Q: The target is N-acetylneuraminate epimerase from Streptococcus pneumoniae: MFNIETQELFKKSDFPVSGRGQGLSVKYQNELYYLGGANNEAYLDGYKYSLKKDKWEKLEFELPSSVLGASSIQINESGLLILGGFNEIVYNKAVIDLATPGYREEYFSKGRDFFNWNRSMRILDLETGKVKIIANDERFALCGAGFLKTDNGYYVVSGECSPGRRTSDILLLEEEM

The starting minibinder is: MSEEDLSEEERYRLKYAEMTVDLVKALLGRGNEDRAWRILRRTMVNNFGMSEDDVEELFRLVRRQFEEEAAAQ

Predicted complex (target, then binder):
């Protein structure tokens, strides 16, 4: 924890799984939620951190698909809008295959169809763990995209469309009146 | 039916299932049957709505295919 006014840094309890990164972080009911992520495997579980207890607890739900590298916007207290992310099956297979010397160049040469990144715009209910798909489009299959709410709707800005390949596209998703 | 005749959603889901079987076979080849089973069951139940009995049968089929492919090497 970092105190902005005093500029003091305080160590809190460690995350339970070493080396996990690129998951989604969101606040719900004064707890920090960390969803998915990867190390030598892509995870579908998550954890919550209680500020009061200084403890991590495993969430009671699992995700139906990975959010590794996805973008998100919290749209209300319990609703998390999620865009893109790695396919966990492809990621887990790649970990095995990349152990082969020289495979790295072949891996990064593959097309978008091989990676099968998530093409759904979806809402996770942080209370129940239920996921509702609200739209499907191949242009949503992105990692690391900017994802912004404005008065005109939701903007999707740039990101990667496959490992190591960036897009300069800007998408506007209008809300129905 | 070719992939060209499938909708985008059908193509996405077919690829997901195909890659799952590929991963399961790769794990079987590494002797990691427990992980292969857990991944197949989770994916097919959670993403494809298969019953537990149907997934058990699918796993037996995939293991048999793996063994046949290994024997052909």
């Amino acid at each position: 924890m970092f105190n902005i006014e005093t500029q003091e840094l305080f160590k809190k309890s460690d995350f339970p799984v070493s080396g996990r990164g690129q998951g989604l972080s969101v606040k719900y009911q004064n707890e920090l939620y960390y969803l998915g992520g990867a190390n030598n495997e892509a995870y579908l579980d998550g954890y919550k951190y209680s500020l009061k207890k200084d403890k991590w607890e495993k969430l009671e739900f699992e995700l139906p698909s990975s959010v590794l590298g996805a973008s998100s916007i919290q749209i209300n207290e319990s609703g998390l809008l999620i865009l893109g992310g790695f396919n966990e099956i492809v990621y887990n297979k790649a970990v095995i295959d990349l152990a082969t010397p020289g495979y790295r160049e072949e891996y990064f040469s593959k097309g978008r169809d091989f990676f099968n990144w998530n093409r759904s715009m979806r809402i996770l209910d942080l209370e129940t763990g239920k996921v509702k798909i609200i739209a499907n489009d191949e242009r949503f299959a992105l990692c690391g995209a900017g994802f912004l709410k404005t008065d005109n709707g939701y903007y999707v800005v740039s990101g990667e469309c496959s490992p190591g390949r960036r897009t300069s596209d800007i998408l506007l998703l209008e809300e129905e009146m | 039916m070719s992939e060209e005749d499938l909708s985008e959603e059908e193509r996405y889901r077919l690829k997901y299932a195909e890659m799952t079987v590929d991963l399961v076979k790769a794990l079987l080849g590494r002797g990691n049957e427990d992980r292969a089973w857990r991944i197949l069951r989770r994916t097919m139940v959670n993403n494809f709505g298969m019953s537990e009995d149907d997934v058990e049968e699918l796993f037996r089929l995939v293991r048999r295919q793996f063994e046949e492919e290994a024997a052909a090497q």

A: Every structure and binding effect described here is computed, not measured.

Q: In the binder, helix 1's E8 sits near the like-charged target E138, and helix 2's R42 rests against target L44. Would you keep E8W/R42Q or drop it?

A: Drop it; predicted binding suffers. W8 meets target R119 and N136, and Q42 still touches L44. These contacts don't explain the loss.

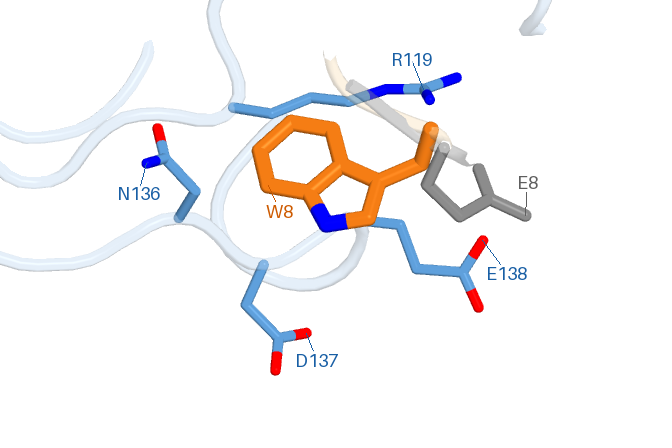
E8W near target R119, N136, D137 and E138, with the old side chain gray, the new one orange and target residues blue. Throughout, dashed lines are the polar contacts of just the one model drawn; the text follows the consensus of the predictions, so the two can differ.

Q: On helix 1, Y12 contacts target N116, N118 and R119, and L23 contacts I89, N92 and K93. Is Y12F/L23E predicted to strengthen or weaken binding?

A: To weaken it greatly, leaving no reliable pose. A charge beside hydrophobic target I89 may be costly, but neither substitution is isolated.

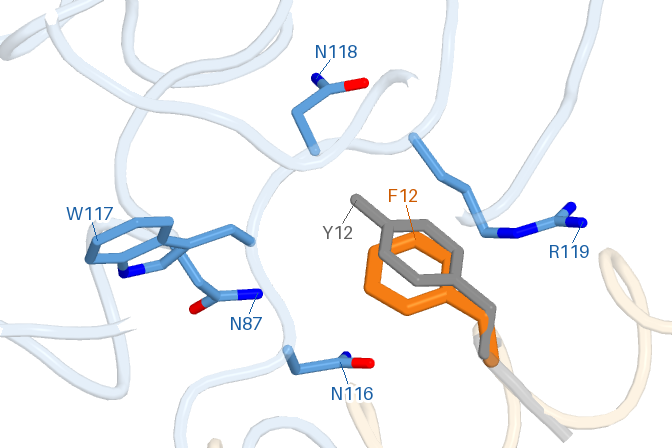
Y12F, overlaid on the earlier pose, near target N116, N118 and R119.

Q: Y12's backbone also hydrogen-bonds to target N116. Is Y12W worth pursuing?

A: No, it is predicted to bind worse. W12 still bonds to N116, but leaves N118, and binder E9 loses its salt bridge to target R119. The larger ring may fit poorly in this setting.

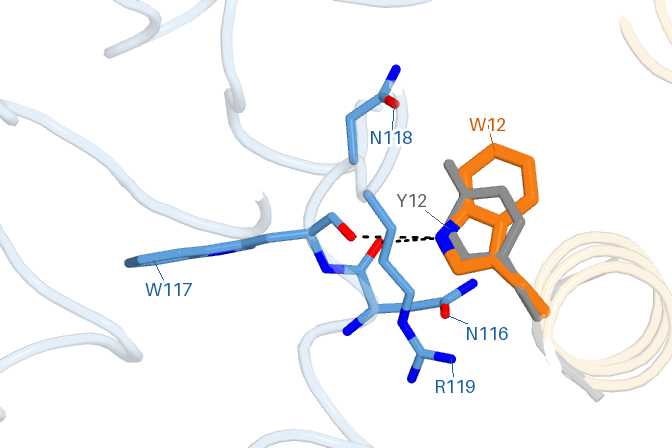
Y12W near target N116, N118 and R119.

Q: Helix 1's Y16 hydrogen-bonds to target E88 and touches I89. On helix 2, R35 grazes target N40, E41 and N92, and T43 grazes I89. Does Y16F/R35H/T43I make a better binder?

A: No, a far worse one by prediction, with no dependable pose. Losing the hydroxyl that can bond to E88 is one possible cause.

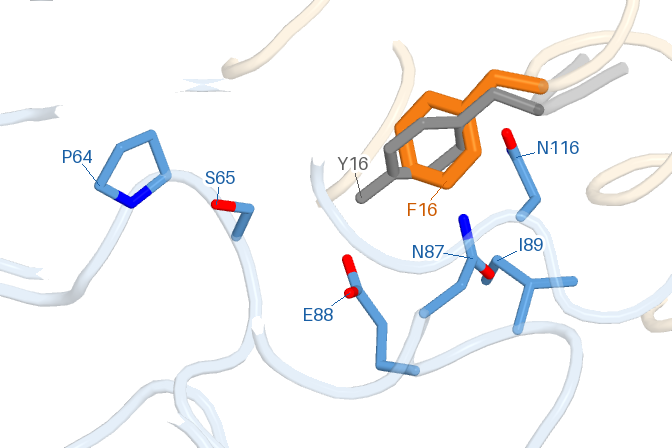
Y16F near target N87, E88 and I89.

Q: Helix 1's K15 lies against target N116, while loop residue N32 has no steady contact. Would K15R/N32E hurt the binder's grip?

A: No, it is predicted to improve it, and becomes the incumbent. R15 forms a salt bridge with target D113 and hydrogen-bonds to its backbone and to N116. E32 makes no steady contact, so arginine's reach and multiple donors are the likelier explanation.

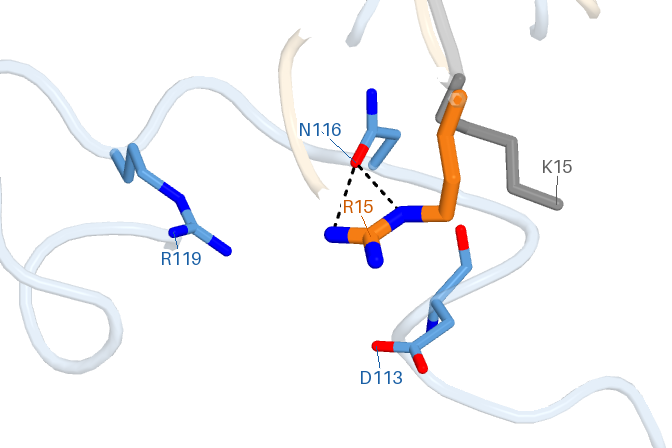
K15R near target D113, N116 and R119.

Q: Y16 now touches target N87 as well as E88 and I89. Keep Y16K or drop it?

A: Drop it; modelled binding suffers. K16 pairs with E88 and touches I89, but binder R15 loses its D113 salt bridge and N116 hydrogen bond. Here those losses seem to outweigh the new pairing.

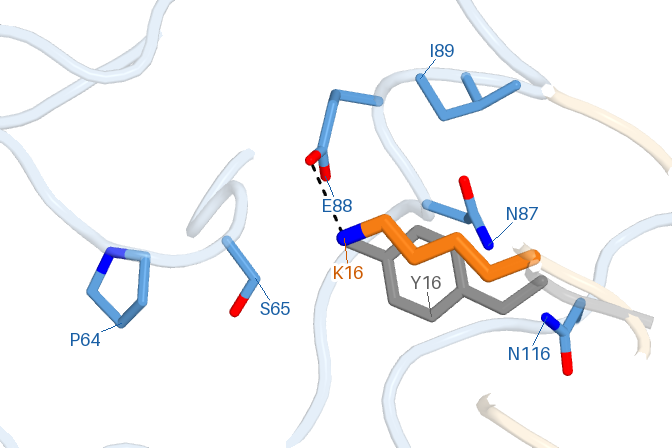
Y16K near target N87, E88 and I89.

Q: Helix 1's E9 now only brushes target R119 and N136, while Y12 holds N116 and R119. Is E9T/Y12F predicted to strengthen or weaken binding?

A: To weaken it. F12 keeps tyrosine's contacts and T9 skims R119. Binder M19 slips off target N116, but the cause is unclear.

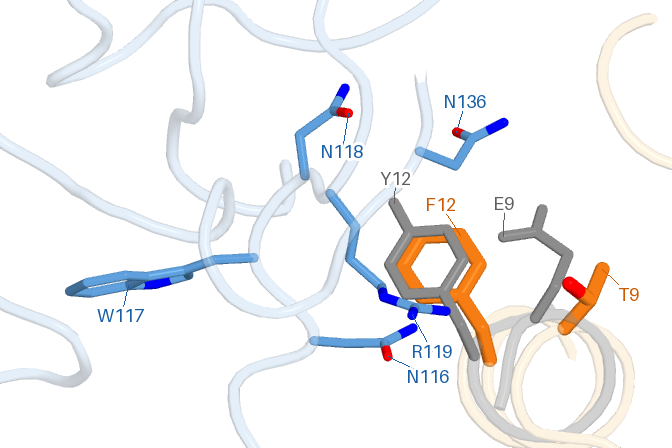
Y12F and E9T near target N116, R119 and N136.

Q: Helix 1's D22 grazes target K93. With the same E9 and Y12 contacts at stake, is E9Q/Y12L/D22T worth pursuing?

A: No, predicted binding is far worse. Q9 has no steady partner and T22 still grazes K93. L12 touches target D113 and R119 but leaves N116, and binder R15 loses its polar bonds. An aromatic ring at 12 may help seat this stretch.

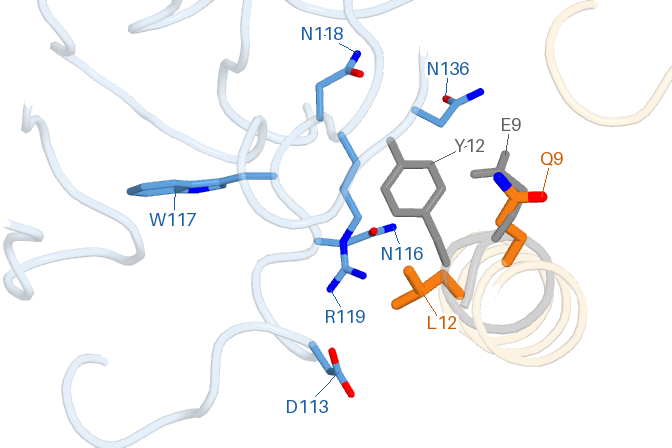
Y12L and E9Q near target D113, N116, R119 and N136.

Q: E9 lies near target R119, and Y16 bonds to E88. Does E9R/Y16A make a better binder?

A: No, a far worse one is predicted, without a trustworthy pose. Alanine cannot bond to E88 through its side chain, and R9 might repel R119; either could contribute.

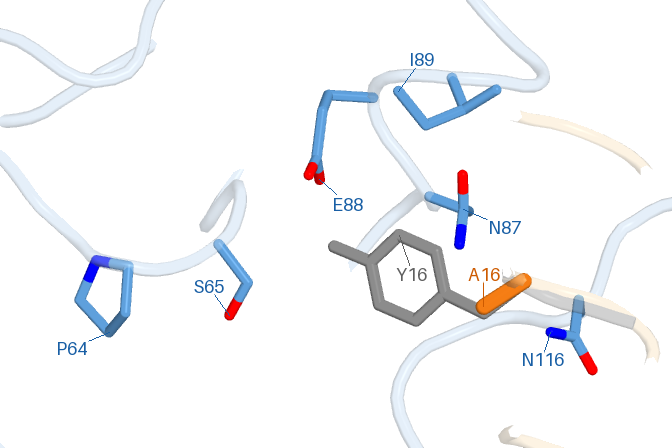
Y16A, overlaid on the earlier pose, near target N87, E88 and I89.

Q: Y12 holds target N116 and R119, and Y16 holds N87, E88 and I89. Would Y12W/Y16K hurt the grip?

A: Yes, predicted binding weakens sharply. W12 adds a hydrogen bond to N116's backbone and K16 pairs with E88, but binder R15 loses its D113 salt bridge and N116 hydrogen bond. The pair seems to unsettle its neighbor here.

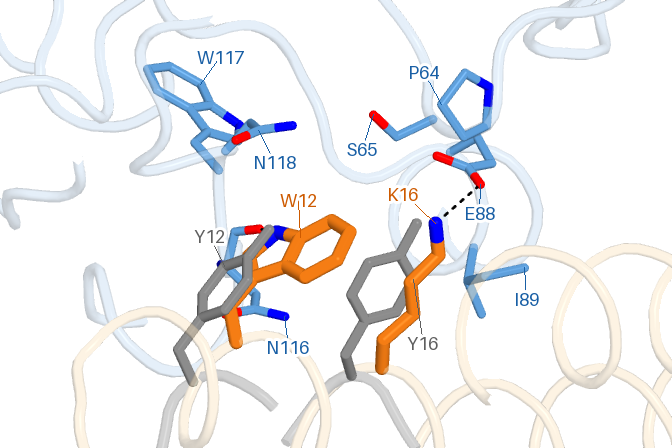
Y12W and Y16K near target E88, I89, N116 and N118.

Q: Helix 1's M19 nestles against target V90, F114 and N116. Keep M19Q or drop it?

A: Keep it as the incumbent; predicted binding improves. Q19 still touches V90 and hydrogen-bonds to N116 and F114's backbone. Its amide probably satisfies polar groups that methionine merely covered.

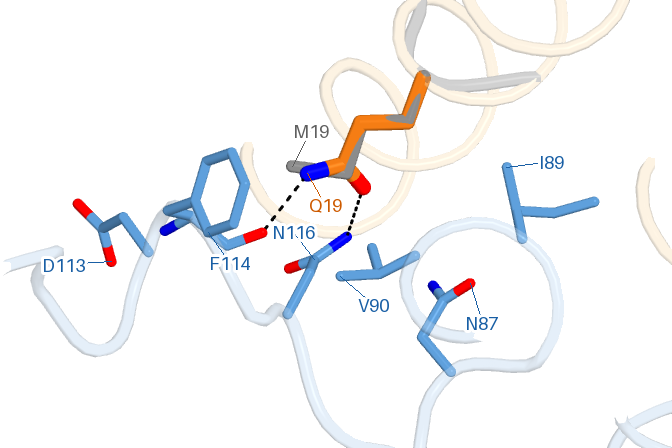
M19Q near target V90, F114 and N116.

Q: In this incumbent, E9 forms a salt bridge with target R119, R42 touches L44, and T43 skims E88 and I89. Is E9D/R42K/T43R predicted to strengthen or weaken binding?

A: To weaken it. K42 pairs with target E62, and R43 with E88 while bonding to P64's backbone. But the shorter D9 loses its bridge, and helix 2's N46 and N47 lose their contacts with target P64. The trade appears unfavorable.

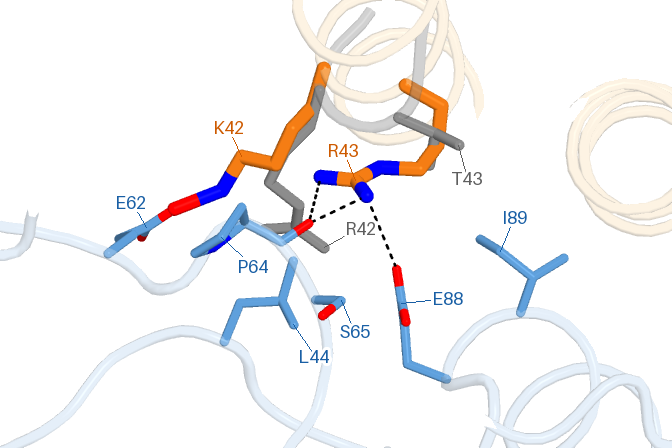
T43R and R42K near target L44, E62, P64 and E88.

Q: E9 pairs with target R119, and L23 sits against I89, N92 and K93. Is E9L/L23Q worth pursuing?

A: No, it is predicted to bind far worse, with no credible pose. Both polar replacements at 23 accompany this result, suggesting a need for hydrophobic packing, though neither comes alone.

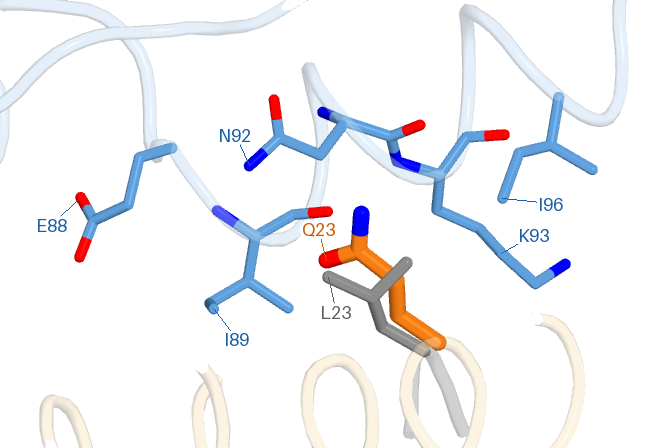
L23Q, overlaid on the earlier pose, near target I89, N92 and K93.

Q: E8 remains near target E138, Y12 holds N116 and R119, and Y16 bonds to E88. Does E8P/Y12W/Y16K make a better binder?

A: Yes, by prediction, and it becomes the incumbent. P8 fits against target R119, N136, D137 and E138. W12 touches S65, N116, N118 and R119, bonding twice to N116, and K16 pairs with E88. Binder R11 gains a salt bridge to E138, while E9 trades R119 for I133 and N136.

Proline removes a like charge and may suit the helix's start. But this variant differs from the earlier Y12W/Y16K by both P8 and Q19, so either could make the pair workable.

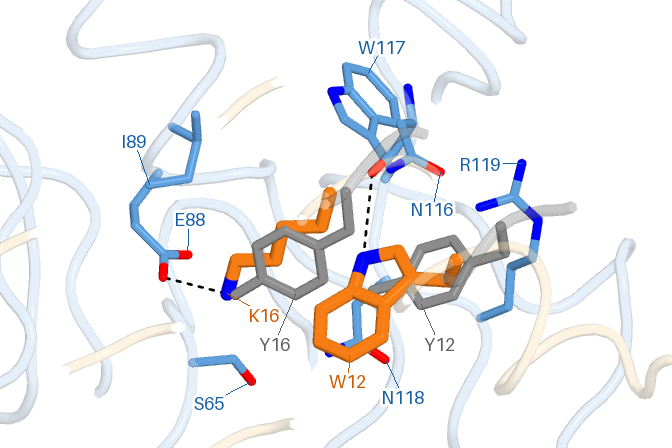
Y12W and Y16K near target S65, E88, N116 and R119.

Q: K16 pairs with target E88, and helix 1's A26 touches K93. Would K16E/A26V hurt the grip?

A: Yes, modelled binding weakens greatly. E16 hydrogen-bonds to target N87 but faces E88's like charge, V26 meets I96, and binder P8 loses contacts. Repulsion is a plausible cause.

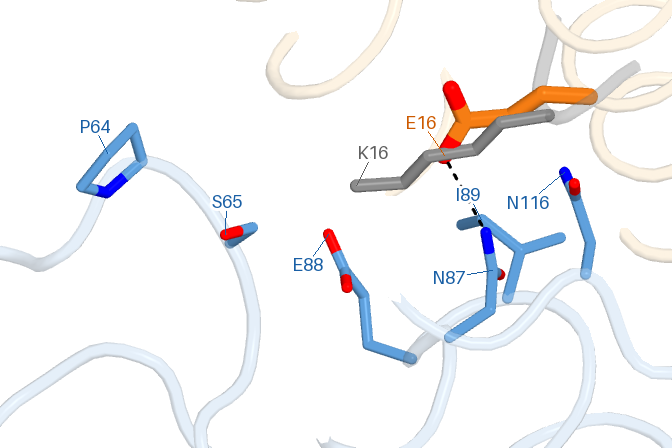
K16E near target N87, E88 and I89.

Q: E9 contacts target I133 and N136, Q19 bonds to N87, N116 and F114's backbone, and N47 to P64's backbone. Keep E9Q/Q19L/N47D or drop it?

A: Drop it; predicted binding suffers badly, and the pose shifts. Q9 only skims target R119, L19 touches I89, and D47 sits near E88. Lost hydrogen bonds and charge repulsion probably both matter.

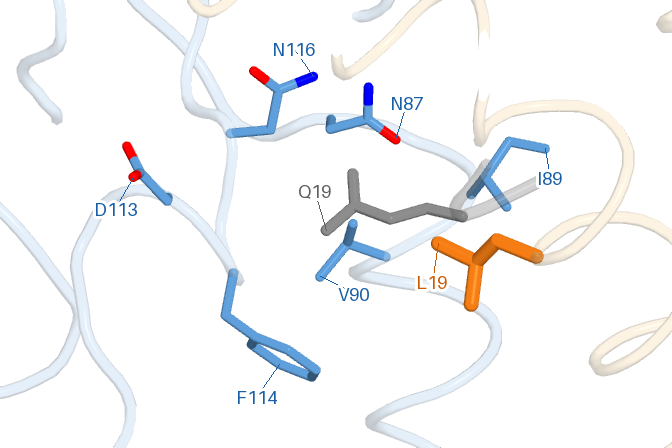
Q19L near target N87, I89, F114 and N116.

Q: E9 rests on target I133 and N136, L23 on I89, N92 and K93, and N46 on P64. Is E9L/L23M/N46L predicted to strengthen or weaken binding?

A: To weaken it. All three keep their contacts and M23 also reaches target I96, though binder T20 leaves I89. The contacts offer no clear explanation.

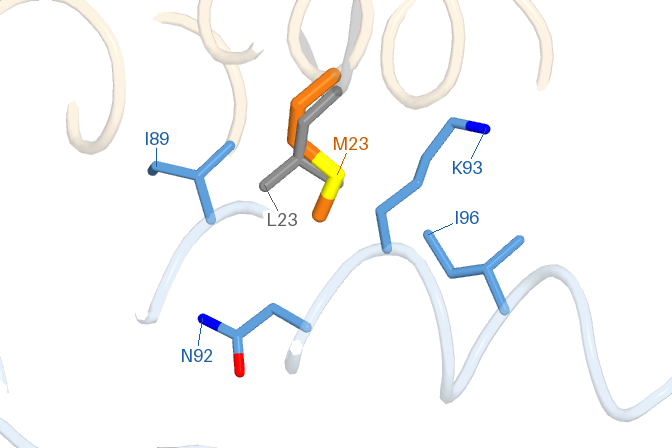
L23M near target I89, N92, K93 and I96.

Q: Which design is best overall?

A: The one carrying E8P/Y12W/K15R/Y16K/M19Q/N32E, predicted to bind far better than the start, with a confidently modelled interface: MSEEDLSPEERWRLRKAEQTVDLVKALLGRGEEDRAWRILRRTMVNNFGMSEDDVEELFRLVRRQFEEEAAAQ

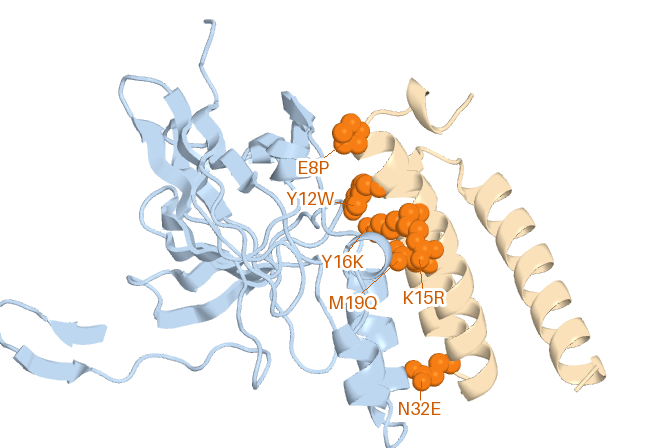
The final complex, with the target pale blue, the binder pale orange and substituted side chains as orange spheres.

Q: What does this target want from a binder?

A: The predictions favor a helix 1 that surrounds target N116 with an aromatic residue at 12, arginine at 15 and glutamine at 19. Binder R11, R15 and K16 meet target E138, D113 and E88, while P8 and E9 lie by N136. W12 and K16 are favored only alongside P8 and Q19. Leucine at 23 covers target I89, and helix 2 adds R42 against target E62 and N46 and N47 against P64.

The predictions suggest avoiding acids near target E88, polar residues at 23, leucine at 12 or 19, and side chains at 16 that cannot bond to E88. That evidence comes from combined substitutions, so individual blame is uncertain.